Researcher: The target is a helix-turn-helix domain-containing protein from Sphingomonadales, possibly one domain of it: MPPRSGHPLHEANLPEPISMRINDACRFTGISRSTLYLLIASGDIEIIKLGASTLVVTESLRRFVNEKRRRAS

The starting binder is a nanobody: QVQLVESGGGLVQAGGSLRLSCAASGSDFSLFTIGWYRQAPGKERELVAAILPDGSTGYADSVKGRFTISRDNAKNTVYLQMNSLKPEDTAVYYCNFRRVPQLDRPSPNEVYWGKGTPVTVSS

Backbone model:
Amino acid sequence: MPPRSGHPLHEANLPEPISMRINDACRFTGISRSTLYLLIASGDIEIIKLGASTLVVTESLRRFVNEKRRRAS
Amino acid sequence: QVQLVESGGGLVQAGGSLRLSCAASGSDFSLFTIGWYRQAPGKERELVAAILPDGSTGYADSVKGRFTISRDNAKNTVYLQMNSLKPEDTAVYYCNFRRVPQLDRPSPNEVYWGKGTPVTVSS
Repeated sequence: MPPRSGHPLHEANLPEPISMRINDACRFTGISRSTLYLLIASGDIEIIKLGASTLVVTESLRRFVNEKRRRAS
Repeated sequence: QVQLVESGGGLVQAGGSLRLSCAASGSDFSLFTIGWYRQAPGKERELVAAILPDGSTGYADSVKGRFTISRDNAKNTVYLQMNSLKPEDTAVYYCNFRRVPQLDRPSPNEVYWGKGTPVTVSS
């Protein structure tokens, strides 16, 4: 059965990164580092610590950008 | 029980400086992201400065270059140095502590707010 069977939009075949580093999050979204840090502090963008590493949760970036796109349309 | 105590607010003339402090009691907050918010009468609360556990900082455009956030993890205290103050900086300032989850151990969700410290900048 093709992955799109019975589904309106099929995105399930694309690899989904679980998390990324701060620099990659800036590249991924186009958001400046300073603004990204504000969004992290407000809870709009989620991070998690693993030792000394700071990881940005990819789903939170997608959710934030989608929220802004909806409001802009 | 966690308590946040802001201090350092007051009345200052335009062009002046103030240093706000926010001291947290009862826990080690080294894994918290800390922010300073402000709210002027009739306006929505605005996040103006933030500092992450690693010391990285972010600032709203309206305060960039004039405000500096810093933290002293040994004292569980965050500071906001406010220079070149303008009348539009008049607001009640609040500190906010938000715990950053750790991937490799249990990390309860914790968010704390201070009661606020008023700042008035006269022309």

Where do they meet?

Modeller: The target offers a helical patch, with Ser34, Tyr37, Leu38, Ile40, Ala41 and Ser42, then Gly43 in a loop, and strand residues Ile47 to Leu50 and Thr54. The binder's CDR2 lies against the helix, and CDR3 reaches the strand. Numbering is sequential along each chain, without an antibody scheme. All structures and outcomes here are computed predictions, so real binding may differ.

Researcher: What does Ala50→Leu/Gly58→Val do? In CDR2, Ala50 rests against target Leu38, and Gly58 grazes target Ser34, Tyr37 and Leu38.

Modeller: Predicted affinity falls sharply from the starting design, which remains our reference, the best design so far. No reliable pose emerges. There may be too little room beside the helix for larger side chains, though neither edit can be singled out.

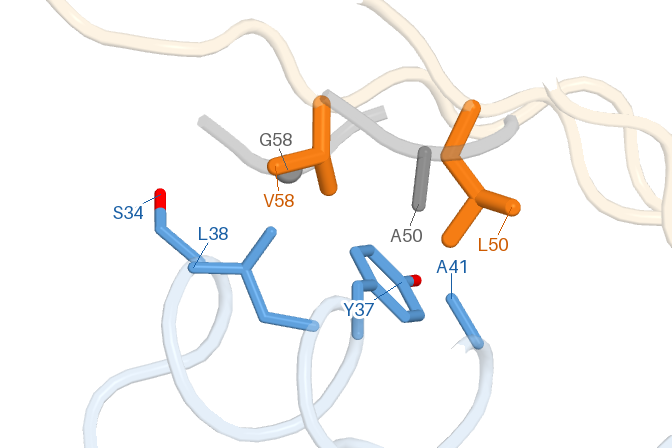
Ala50→Leu/Gly58→Val, with old side chains gray, new ones orange, and target Ser34, Tyr37, Leu38 and Ala41 blue. Each close-up shows one of several predicted models, with close polar atoms joined by dashes; the text counts only contacts that most of the models share.

Researcher: And Thr57→Trp/Gly58→Thr? Both original CDR2 residues brush target Ser34 and Tyr37.

Modeller: This variant brings a large fall in predicted affinity. Trp57 only skims Tyr37, while Thr58 hydrogen-bonds to the Ser34 backbone and meets target Tyr37 and Leu38. However, binder Ala50 loses Leu38, and binder Tyr59 loses its backbone hydrogen bond to Ser34. The added bulk may unseat CDR2.

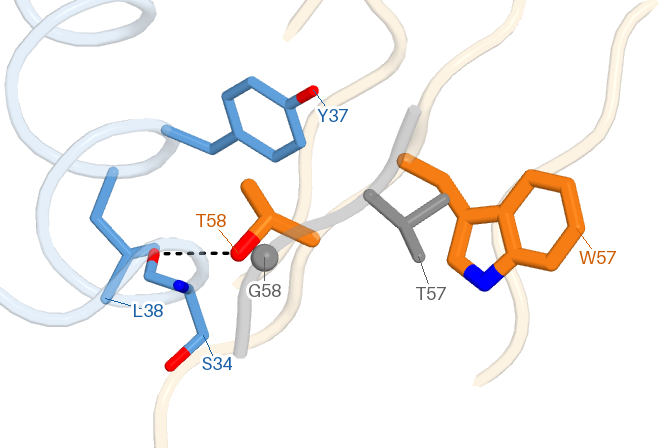
Thr57→Trp/Gly58→Thr beside target Ser34, Tyr37 and Leu38.

Researcher: What about Ile34→Met/Thr57→Ser? Binder Ile34, in CDR1, has no steady target contact, and Thr57 has just that light touch on the helix.

Modeller: Predicted affinity rises, and this variant becomes the reference. Met34 makes no steady contact either, and Ser57 brushes the same residues as threonine. The contacts neither explain the gain nor show which edit supplies it.

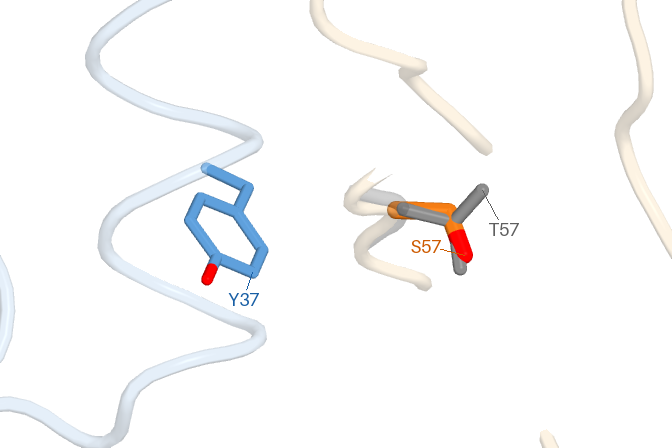
Thr57→Ser beside target Tyr37.

Researcher: Take Leu52→Arg/Arg98→Lys. Leu52 in CDR2 lies against target Tyr37 and Ile40. Arg98 in CDR3 hydrogen-bonds to the target backbone at Ala41 and Ser42 and touches Gly43.

Modeller: Predicted affinity falls steeply, and the pose shifts. Arg52 bonds to the Ile40 backbone and Lys98 forms a salt bridge with target Asp44, but Arg98's hydrogen bonds disappear, as do the helix contacts of binder Ala50, Ser56 and Tyr59. The new polar contacts apparently cannot replace the original fit.

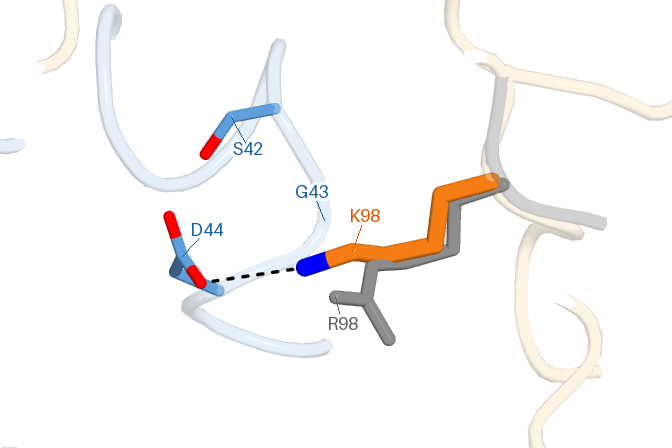
Arg98→Lys near target Ser42, Gly43 and Asp44, with the old binder laid onto the new pose.

Researcher: How does Leu52→Trp fare alone, at that spot against target Tyr37 and Ile40?

Modeller: There is a large fall in predicted affinity, and the binder cannot be placed with confidence. Tryptophan's rigid double ring is probably too big for the space leucine fills.

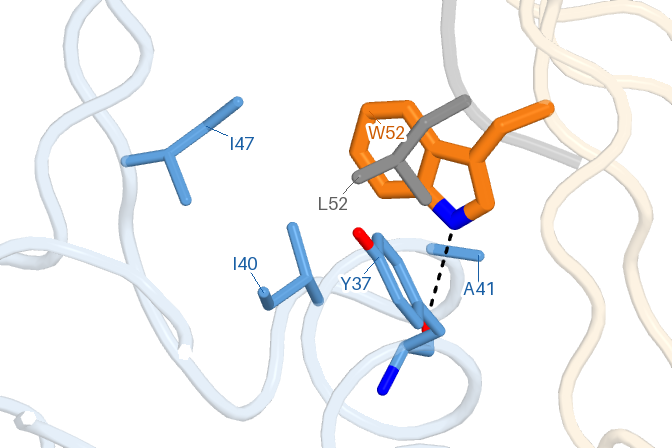
Leu52→Trp among target Tyr37, Ile40, Ala41 and Ile47.

Researcher: In CDR3, Val100 sits against target Ile47, Ile48 and Lys49. What comes of Val100→Ile?

Modeller: Predicted affinity is about the same, so the reference keeps valine. Ile100 touches Ile47 and Lys49 but not Ile48. Its extra carbon seems to fit without adding useful packing in this setting.

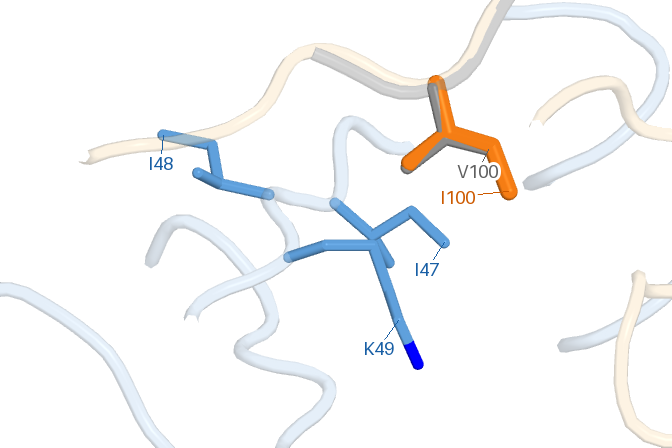
Val100→Ile beside target Ile47, Ile48 and Lys49.

Researcher: And Ser56→Trp/Arg98→Ser? Ser56 in CDR2 touches target Tyr37, while Arg98 bonds to the end of the target helix.

Modeller: Predicted affinity falls. Trp56 reaches target Ile22, Tyr37 and Thr54, and binder Asp54 gains a salt bridge to target Lys49. But Ser98 has no steady contact, and binder Ala50 loses target Leu38. Those losses plausibly outweigh the gains, leaving the value of Trp56 alone unknown.

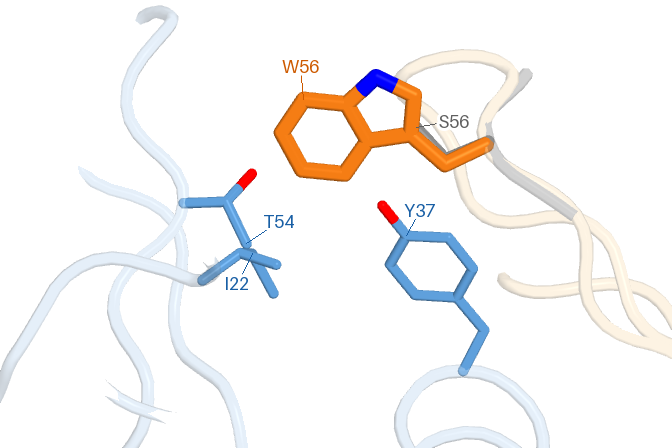
Ser56→Trp with target Ile22, Tyr37 and Thr54.

Researcher: What happens with Pro53→Asp/Leu103→Ala? Pro53 in CDR2 has no steady contact. Leu103 in CDR3 touches target Ile48 and Leu50 and shares a backbone hydrogen bond with target Lys49.

Modeller: Predicted affinity rises, and both edits enter the reference. Asp53 lies against Lys49 and forms a salt bridge with it. Ala103 gives up Ile48 but retains Leu50 and the backbone bond. The new charge pair is the likeliest reason, although this variant does not separate the edits.

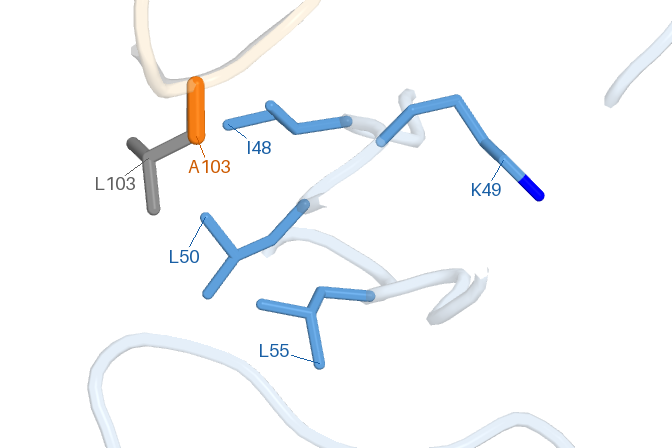
Leu103→Ala beside target Ile48, Lys49, Leu50 and Leu55.

Researcher: What about Arg98→Leu by itself, replacing the side chain that bonds to target Ala41 and Ser42?

Modeller: The fall in predicted affinity is large. Leu98 only grazes target Ile40, Ala41 and Gly43. The end of a helix exposes backbone carbonyls, and a leucine side chain cannot donate hydrogen bonds to them, which probably accounts for the loss.

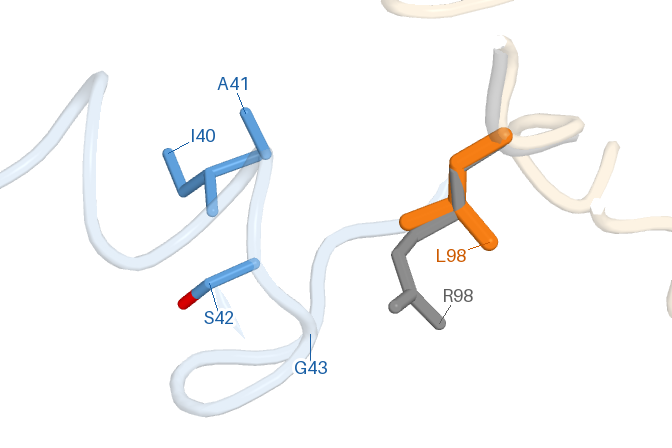
Arg98→Leu near target Ile40, Ala41, Ser42 and Gly43.

Researcher: And Leu52→Met, where leucine meets target Tyr37 and Ile40?

Modeller: Predicted affinity holds steady, and leucine stays. Methionine keeps both contacts, suggesting that a flexible hydrophobic chain of similar size can do the same job.

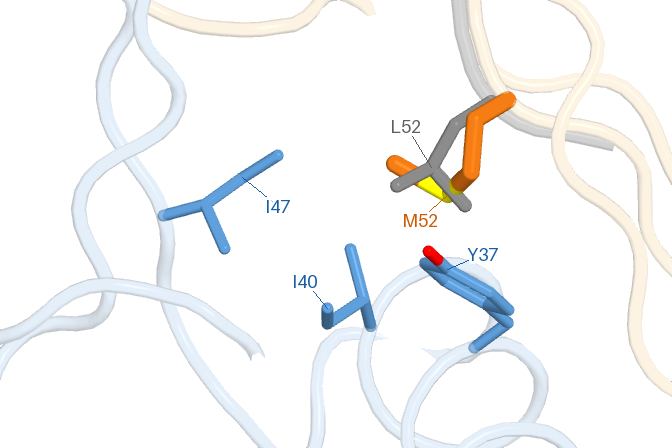
Leu52→Met with target Tyr37, Ile40 and Ile47.

Researcher: Pro101 in CDR3 shares a backbone hydrogen bond with target Lys49. What does Pro101→Asp do?

Modeller: It leaves predicted affinity essentially unchanged and is not carried forward. Asp101 makes the same bond, which uses main-chain atoms and so seems not to require proline.

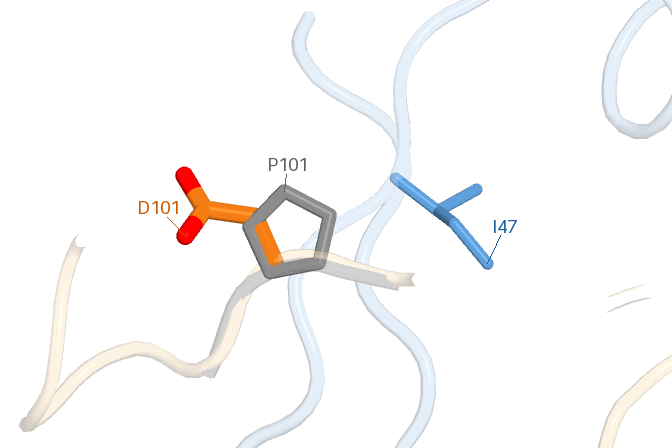
Pro101→Asp near target Ile47.

Researcher: How about Ser57→Lys? In the reference, this serine just skims target Tyr37.

Modeller: Predicted affinity hardly moves, so serine remains. Lys57 only brushes target Ser34 and Tyr37, and its long chain probably points mostly into solvent.

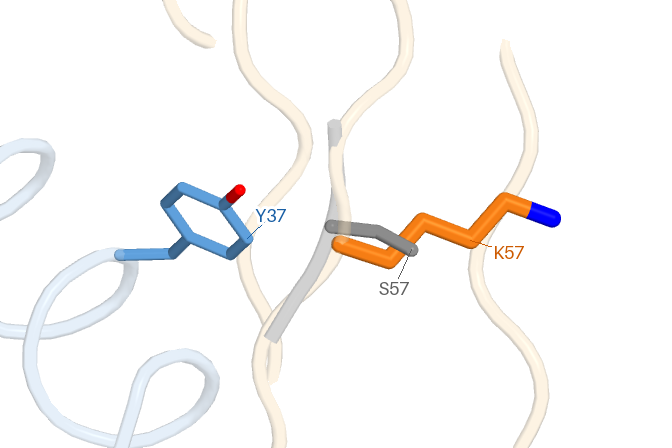
Ser57→Lys beside target Tyr37.

Researcher: Consider Thr33→Val/Ala103→Leu. Thr33 in CDR1 rests on target Ala41, and Ala103 touches target Leu50 and bonds to the Lys49 backbone.

Modeller: Predicted affinity stays level, and the reference stands. Val33 keeps Ala41, while binder Leu103 and Val100 both regain target Ile48. Unless the edits offset each other, neither the threonine hydroxyl nor the larger side chain at 103 matters much.

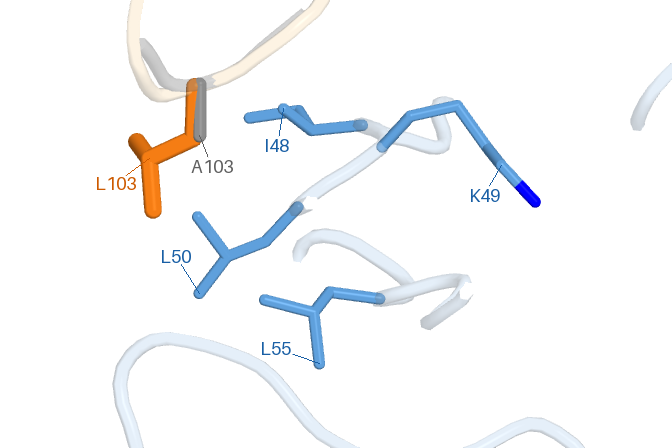
Ala103→Leu beside target Ile48, Lys49, Leu50 and Leu55.

Researcher: What does Val100→Ile do in the present reference, where valine touches target Ile47 and Lys49?

Modeller: Here predicted affinity rises, and Ile100 joins the reference. It keeps both contacts and adds target Ile48. The same edit is neutral before Pro53→Asp/Leu103→Ala, so context matters. Perhaps isoleucine fills room near Ile48 that the smaller Ala103 leaves open.

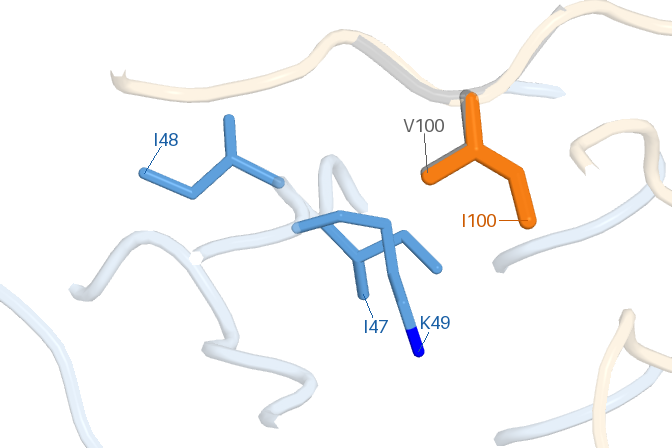
Val100→Ile with target Ile47, Ile48 and Lys49.

Researcher: And Ile100→Lys, at that contact with target Ile47, Ile48 and Lys49?

Modeller: Predicted affinity falls heavily. Lys100 loses Ile48 and puts a positive charge close to Lys49. Binder Asp53 loses its salt bridge, and binder Ala50 its contact with target Leu38. Repulsion between the lysines probably disturbs both the packing and the charge pair.

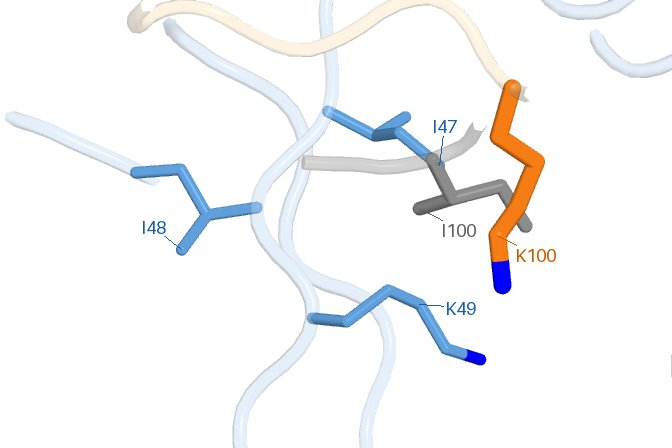
Ile100→Lys beside target Ile47, Ile48 and Lys49.

Researcher: What about Asp53→Met/Pro101→Val? Asp53 pairs with target Lys49, while Pro101 bonds to that residue's backbone and now touches target Ile48.

Modeller: This variant's predicted affinity falls. Val101 preserves proline's contacts, but Met53 merely grazes target Ile47. The missing salt bridge is the likely cause, though a cost from valine cannot be excluded.

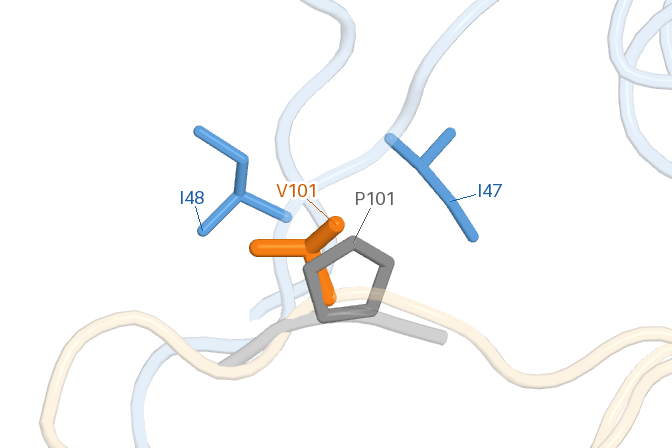
Pro101→Val near target Ile47 and Ile48.

Researcher: How does Leu52→Phe/Asp53→Ser fare? These neighbours contact target Tyr37 and Ile40, and target Lys49, respectively.

Modeller: Predicted affinity falls a long way. Phe52 keeps leucine's partners and adds target Ala41, but Ser53 has no steady contact. Binder Arg98 also loses its hydrogen bonds, and binder Ala50 leaves target Leu38. The ring may wedge the binder off the helix while the salt bridge is lost, with each edit's share uncertain.

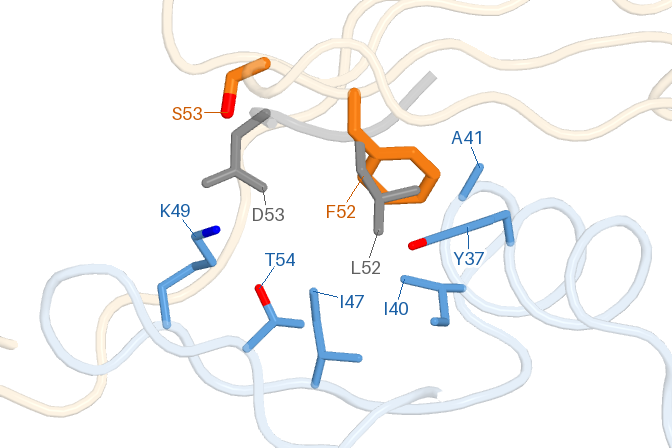
Leu52→Phe/Asp53→Ser among target Tyr37, Ile40, Ala41 and Lys49.

Researcher: And Arg98→Leu with Ile100 in place? The arginine still bonds to the backbone of target Ala41 and Ser42.

Modeller: Predicted affinity again falls, plainly though less steeply. Leu98 only skims target Ile40, Ala41 and Gly43. Binder Leu47 picks up Ser42, but that seems a poor substitute for the hydrogen bonds.

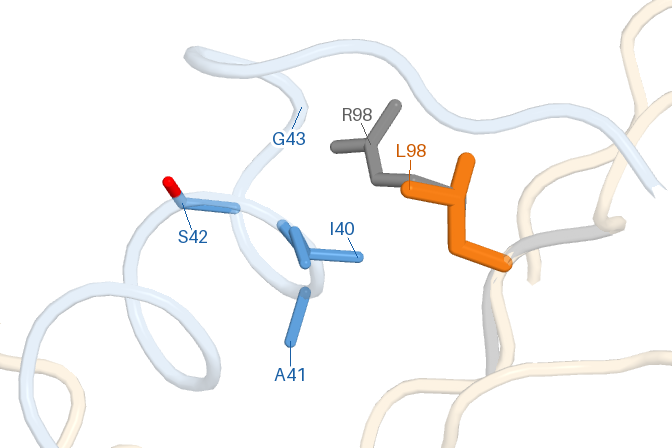
Arg98→Leu with target Ile40, Ala41, Ser42 and Gly43.

Researcher: Which design comes out best overall?

Modeller: The one carrying Ile34→Met/Pro53→Asp/Thr57→Ser/Val100→Ile/Leu103→Ala. Its predicted affinity is far above the start's, and its interface is modelled with confidence. Its sequence is: QVQLVESGGGLVQAGGSLRLSCAASGSDFSLFTMGWYRQAPGKERELVAAILDDGSSGYADSVKGRFTISRDNAKNTVYLQMNSLKPEDTAVYYCNFRRIPQADRPSPNEVYWGKGTPVTVSS

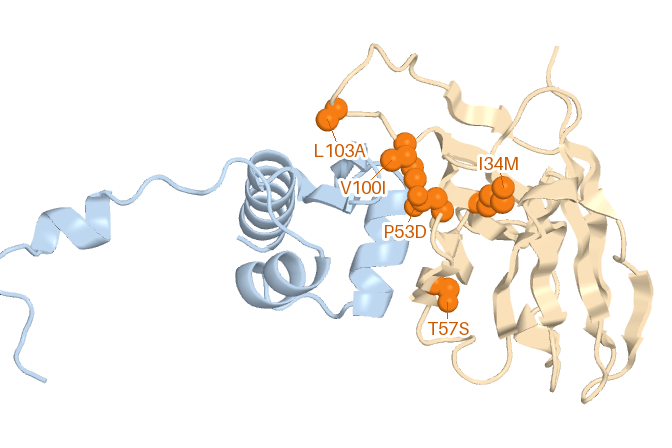
The final complex, with the target pale blue, the binder pale orange and side chains that differ from the start as orange spheres.

Researcher: So what does this target want from a binder?

Modeller: Along the target helix, the predictions favor a close fit from modest side chains: binder Ala50 against Leu38, a small Gly58 nearby, and leucine or methionine at 52 against Tyr37 and Ile40. At the helix end, they favor binder Arg98 donating hydrogen bonds to the target backbone.

On the strand, they favor binder Asp53 pairing with target Lys49 and a branched hydrophobic residue at 100, preferably isoleucine once Asp53 and Ala103 are present. Binder positions 101 and 103 hydrogen-bond through their backbones and appear more tolerant, while 57 accepts serine or lysine.

They disfavor aromatic rings at 52, paired edits that add bulk around 50 and 58, a positive charge at 100, and giving up Arg98 or Asp53. New contacts do not raise predicted affinity here when they come at the expense of these anchors.